How does an antibody grip a surface where exposed hydrophobic side chains and glycine-rich backbone sit right beside charged groups? That is the problem posed by our target, a CBM-cenC domain-containing protein from Xanthomonadales.

The target sequence is: MRYSILLAVTLTCFAANPASAQYTSSRGAEINPYIWGVPKGWTTGGNAELRYGTVIGGIPGGKRAALLLQARGMAENDFGTLMQSISADAYLGRRVRLSAMVSADSNLAANRIALWMRVNDASGRVAAIDDMETRSIPAGQGWQRQEVVLDVPNGAASITFGILLTGSPKGHCCGIVKVSDFKLDIVGNDVPTTAPPLESLPRSPVNLDFSQL

The starting antibody Fv is: VH: DVQLQESGPSLVKPSQTLSLTCSVTGDSSTNYYWSWIRKFPGNRLEYMGFVSEDGETYYNPSLKSRISITRDTSKNQYYLDLNSVTTEDTATYYCANLDLDYWGQGTLVTVSA VL: DIVLTQSPATLSVTPGNSVSLSCRASQSVNIFLHWYQQKSHESPRLLIKYASMLVSGIPSRFSGSGSGTDFTLSINSVETEDFGMYFCQQENGDFWTFGGGTKLEIK

Structure prediction before any mutation:
């Protein structure tokens, strides 16, 4: 059974700017100073958010990249993310592609590295989600364009998306995920969706006589 | 593993174009950017620029009028052309990925009359 | 242009002793500074990335520290295989530059 760690992610809307915050690893090497917190319009998240840092660097040619740094000793189910949420209004009934250029250090070969996108309805329920659970971005192979494609149903209220980095099975350290050139495009139905199937309720009752074990 | 190998002439006359090839073998389909770097006599290193798989380029401003970096993705080859060379362009030339953690072995090019 | 100044230019050391190599940037490069080793007739080898992150496979006697403008590469208990050139490189701007190098040689 597949497990999406993003089903538990709660977006907290605070007005406070965390630009003065400096993340220090509690289990490993000190995380060096950042270019003042998170980029404008973005936020951090994850169940181990305080064990991750972000910094903005350059790419030759005038492009900018966000770097996601991880503390030592992060467990496999621990993660941090850099993300944003938008209104779904402009995307209702459309197929939407999230893409970005991603480069991950070879040290992260046992970690999960993923672009992710989640669509919520007005009640806050998940209508669609893809966090690349079965197709983690490979570590140590340079810059690659990665993508996630979901349908946005007419009842959607928000789209949340970003980049995440988990710990590893044995808590090995350390590396950096770099991400640049995010795009969120409306695409045609000739572009297949990338989501794994969500579990759905059966359309009718099953096994009412307990004849199946 | 990715392997990089530079090739081209070892001697070029002043005012000619220096042309080098970087051949990439192994699991090269995952890399998007390829760089050229040179090392002068006296151990000074200079980043020259990159090309991407979709043809985007970035060049060192000091070389911008003379440099061209191109690719042939069907051959897994990346090319450096440096026009109007002088003896000051004598150096060992390396190709590398953008993050500079894979390097070729380097090729010495001497510019001499 | 961000100029990286390495000192000393040459460092003579007896194997077993510890050394520190300096790299100073003309303006802040935050943590975007890397260290390379180059032995005779070899290509540069990345040792330390982002000021302090040791590359996999590099001996733990190597370490890096610093941020902003002042950076140090330290080698604890130098071994004979460590002699060669050491370069710093910055990636904080649109244009990348290298330091002039420090030659580590046997005393």

All structures here are computed, and every shift in binding reflects a prediction model's judgment of the interface, not a measurement. Antibody residues carry HC or LC, for heavy or light chain, and are numbered sequentially along each chain. Unprefixed residues belong to the target.

We begin with D to E at HC position 99, in CDR-H3. This variant's predicted affinity is lower than that of the current lead, our starting design. HC D99 hydrogen-bonds to S103 and forms a salt bridge with K178, whereas with glutamate the model cannot place the antibody reliably. The charge is unchanged, so the extra methylene probably puts the carboxylate out of register.

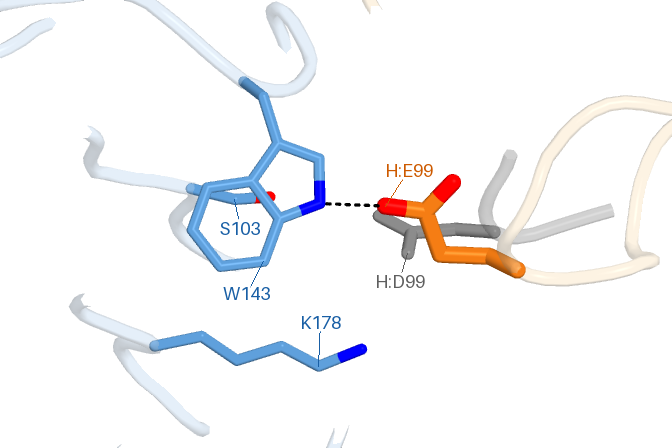
D to E at HC position 99 near S103, W143 and K178, with the old side chain gray, the new one orange and target residues blue. In every panel, a dashed line is a polar contact in that particular model; the description keeps to bonds found in a majority of the models.

Next, the antibody carries S to G at HC position 28 and N to S at HC position 31, and is predicted to outperform the current lead. In CDR-H1, HC N31 only brushes Q141 through W143, while the shorter serine hydrogen-bonds to the W143 backbone. HC G28 merely grazes Q141. HC Y33 gains a hydrogen bond to K63, though packing on Q144 and N32 is lost. The serine's bond is a plausible explanation, but the changes come together, and we keep both.

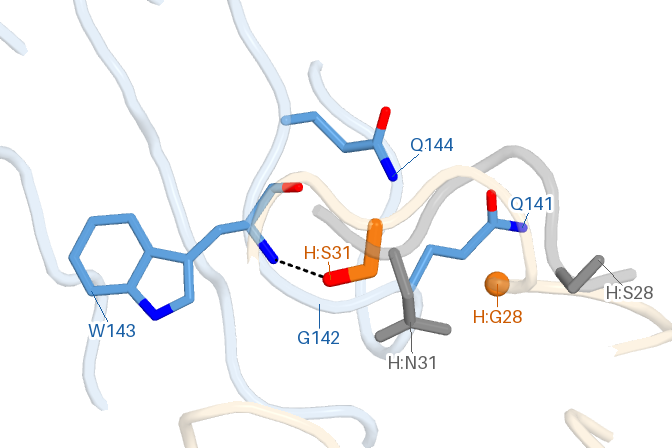
S to G at HC position 28 and N to S at HC position 31, beside Q141 through Q144.

Following L to T at HC position 98, computed affinity turns out far lower. The leucine packs on P60 and W143; threonine yields no dependable complex. A short, polar side chain presumably cannot cover those nonpolar rings.

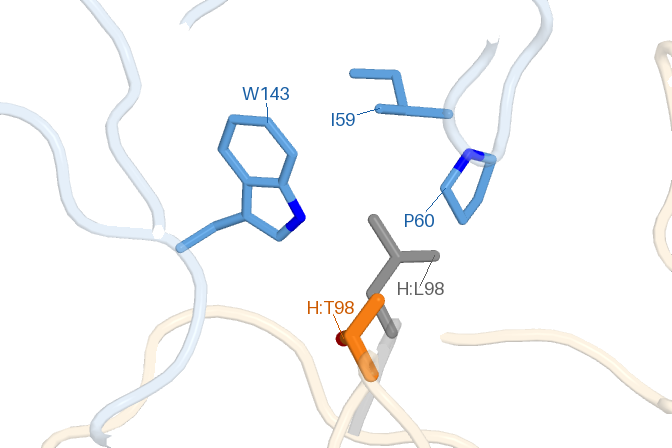
L to T at HC position 98, with I59, P60 and W143.

Now take E to N at HC position 56, D to S at HC position 99 and K to A at LC position 49. This mutant is expected to bind far less avidly than the current lead. The original residues form salt bridges with K63, K178 and D105, respectively. With all three neutralized, the model finds no settled arrangement, and we cannot apportion the loss.

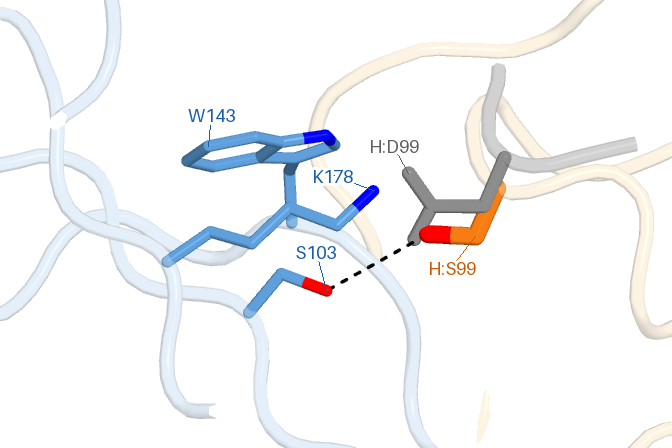
D to S at HC position 99, with S103, W143 and K178.

With Y to H at HC position 58, D to V at HC position 99 and I to V at LC position 31, predicted affinity appears far lower. HC Y58 rests on P60 and G61, LC I31 skims L69, and the variant's placement is uncertain. My suspect is HC V99, whose side chain cannot replace the aspartate's bonds to S103, W143 and K178, though this step does not isolate it.

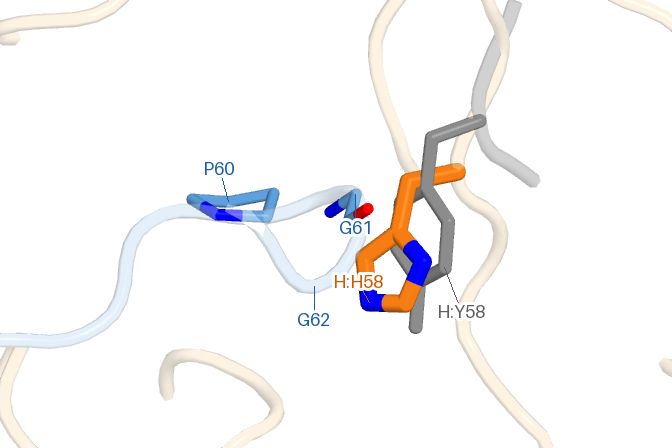
Y to H at HC position 58, with P60, G61 and G62.

Here is a design with Y to F at HC position 58, V to I at LC position 29 and S to M at LC position 56, and in the model it outperforms the current lead. HC F58 still covers P60 and G61, so the hydroxyl seems dispensable. LC position 29 makes no lasting contact either way. LC M56, unlike the serine, packs on S106 and N107 and adds a backbone hydrogen bond to N107. Some packing on P60 and L67 disappears elsewhere. All three changes go forward, sharing the credit.

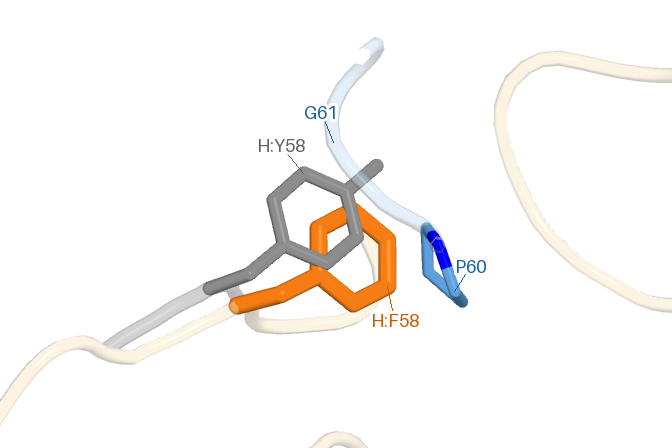
Y to F at HC position 58, with P60 and G61.

After Y to M at HC position 32 and Y to D at HC position 33, predicted affinity falls steeply. Both tyrosines pack on W143. HC Y32 also contacts M101 and pairs backbones with W143, while HC Y33 hydrogen-bonds to K63. Without them the docking is unresolved, plausibly because a flexible chain and a carboxylate are poor substitutes for rings against tryptophan.

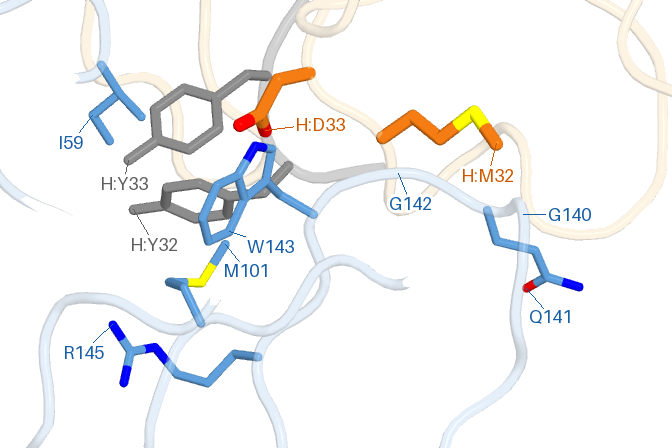
Y to M at HC position 32 and Y to D at HC position 33, near M101 and W143.

The mutant with F to L at LC position 32 should, by prediction, bind more avidly than the current lead. The phenylalanine lies on V55 and G57; leucine keeps only G57. But now LC I31 packs on V55, and LC E91 makes a backbone hydrogen bond with G58. The smaller side chain may let its neighbors settle closer to this strand. We carry it forward.

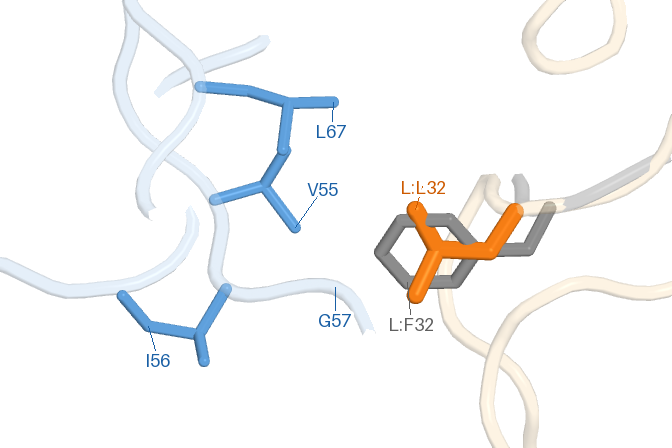
F to L at LC position 32, with V55, I56, G57 and L67.

In CDR-L2, we try S to L at LC position 52, M to I at LC position 53 and M to S at LC position 56. Computed affinity seems about the same, so the current lead stays. LC L52 packs on Y34, which serine only grazes. LC I53 keeps G175 and I176 but loses C174. LC S56 replaces packing on N107 with a backbone hydrogen bond. These trades may cancel, or simply matter little.

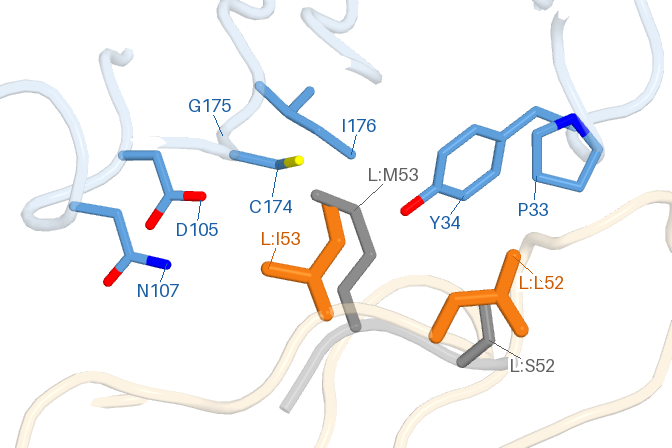
S to L at LC position 52 and M to I at LC position 53, near Y34 and C174 through I176.

Carrying just S to L at LC position 52 and M to I at LC position 53, the antibody roughly matches the current lead in predicted binding. LC L52 now only skims E30, and LC I53 packs on L69 and I176. Compared with the previous step, keeping LC M56 makes little difference, so that side chain appears optional here.

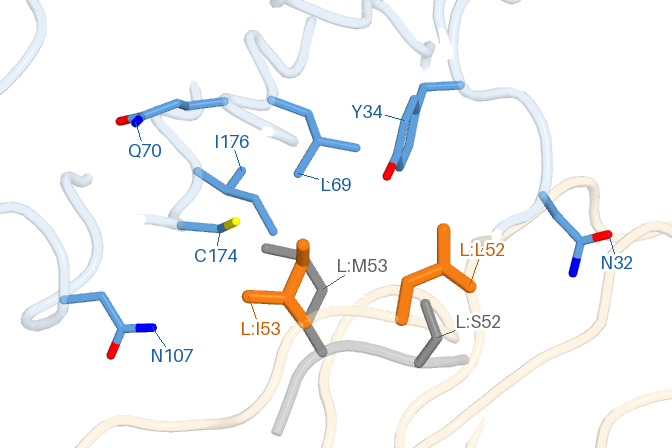
S to L at LC position 52 and M to I at LC position 53, near Y34, L69 and I176.

Following S to L at LC position 52 alone, modelled affinity is essentially unchanged. A glancing contact with Y34 becomes one with the target's I31. This leucine finds a different partner in each variant, suggesting that no pocket holds it.

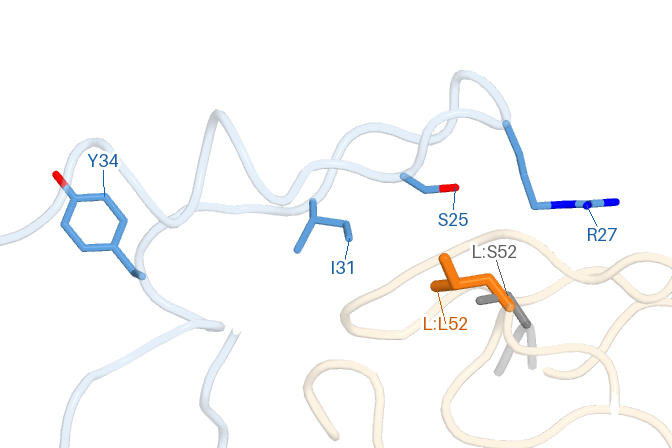
S to L at LC position 52, with the target's S25, R27, I31 and Y34.

Consider Y to V at HC position 33, I to F at LC position 31 and D to L at LC position 94. This mutant is expected to bind much less avidly than the current lead, and it has no trustworthy placement. Valine lacks the ring for W143 and the hydroxyl for K63. Phenylalanine may crowd the isoleucine's place against Y34, W36 and V55. Leucine cannot form the salt bridge with R64. Any of these could contribute.

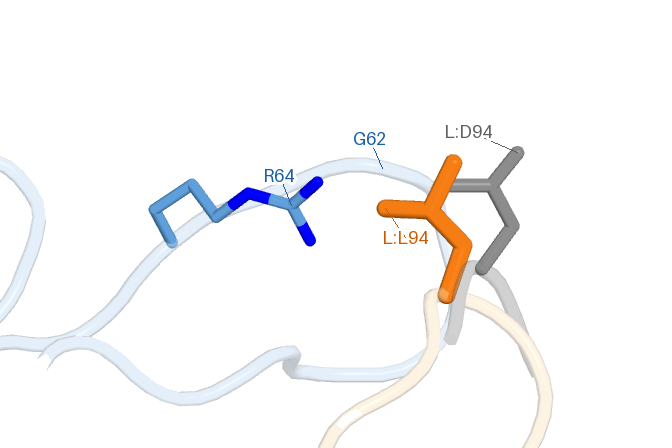
D to L at LC position 94, with G62 and R64.

With F to Y at HC position 50, L to M at HC position 98 and M to L at LC position 53, predicted affinity looks about level, and the current lead stands. HC Y50 retains I59 and P60 and adds a hydrogen bond to the P60 backbone. LC L53 keeps I176 but loses C174 and G175. HC M98 still packs on W143. Recalling threonine there, I infer that this position needs nonpolar reach.

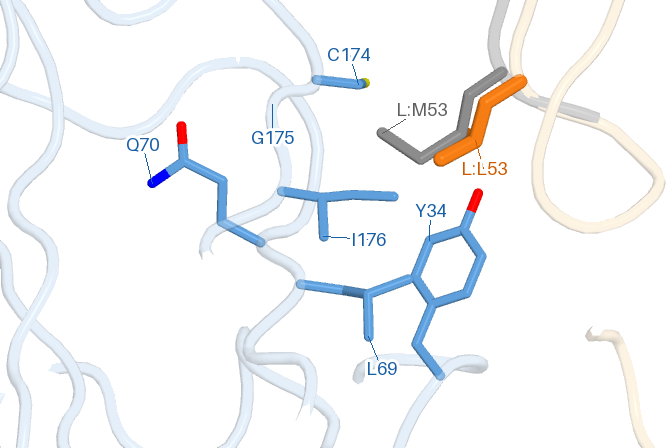
M to L at LC position 53, near C174, G175 and I176.

A design bearing S to G at HC position 31, L to G at LC position 32 and Y to D at LC position 50 falls far short of the current lead in predicted binding. The glycines give up the hydrogen bond to W143 and the packing on G57, respectively. LC D50 retains I176 but loses L67 and the hydrogen bond to K178. Despite its charge, it forms no salt bridge, perhaps for lack of reach. HC Y33 also trades K63 for M101.

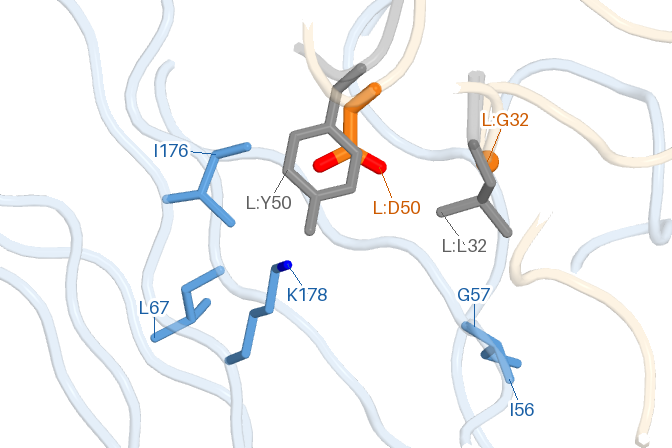
L to G at LC position 32 and Y to D at LC position 50, near G57, L67, I176 and K178.

After F to L at HC position 58, L to I at LC position 32 and Y to N at LC position 50, computed affinity comes out far lower. HC L58 still covers P60 and G61, and LC I32 shifts from G57 to V55. LC N50, like aspartate, loses L67 and K178, and new packing on D105 and P60 elsewhere does not compensate. That recurring loss implicates the missing tyrosine, although it is never replaced alone.

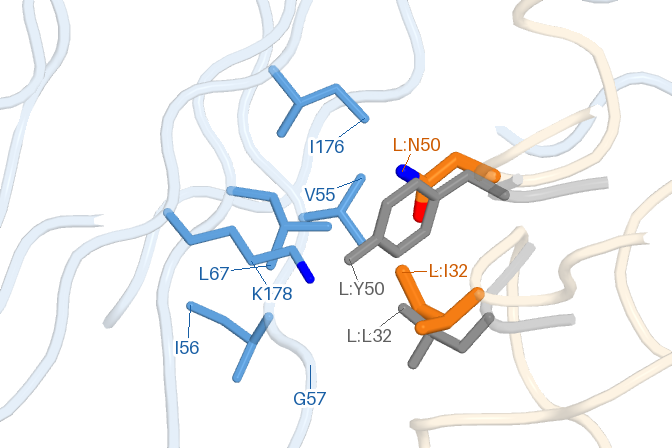
L to I at LC position 32 and Y to N at LC position 50, near V55, G57, L67 and K178.

The best design is therefore the lead from step eight, carrying HC G28, S31 and F58 with LC I29, L32 and M56. It is predicted to bind far better than the start, with a confidently modelled interface.

Its sequence is: VH: DVQLQESGPSLVKPSQTLSLTCSVTGDGSTSYYWSWIRKFPGNRLEYMGFVSEDGETFYNPSLKSRISITRDTSKNQYYLDLNSVTTEDTATYYCANLDLDYWGQGTLVTVSA VL: DIVLTQSPATLSVTPGNSVSLSCRASQSINILLHWYQQKSHESPRLLIKYASMLVMGIPSRFSGSGSGTDFTLSINSVETEDFGMYFCQQENGDFWTFGGGTKLEIK

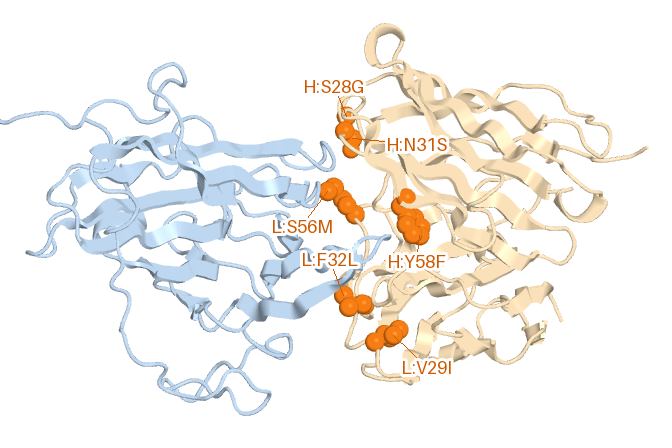
The final complex, with the target pale blue, the antibody pale orange and side chains that differ from the start as orange spheres.

So what does this target want? On the evidence of single changes, the predictions favor aspartate at HC 99 facing S103 and K178, leucine over phenylalanine at LC 32 against G57, and a sizeable nonpolar side chain at HC 98 against W143. Combined changes point, less firmly, to serine at HC 31 and tyrosines at HC 32 and 33 around W143, tyrosine at LC 50 spanning L67, I176 and K178, and aromatic cover for P60. They also support keeping the salt bridges from HC E56, LC K49 and LC D94. LC positions 52, 53 and 56 tolerate the alternatives tried, without gain. What the predictions discourage is lengthening or neutralizing HC D99, and putting short polar side chains where rings or hydrocarbon cover the target's nonpolar surface.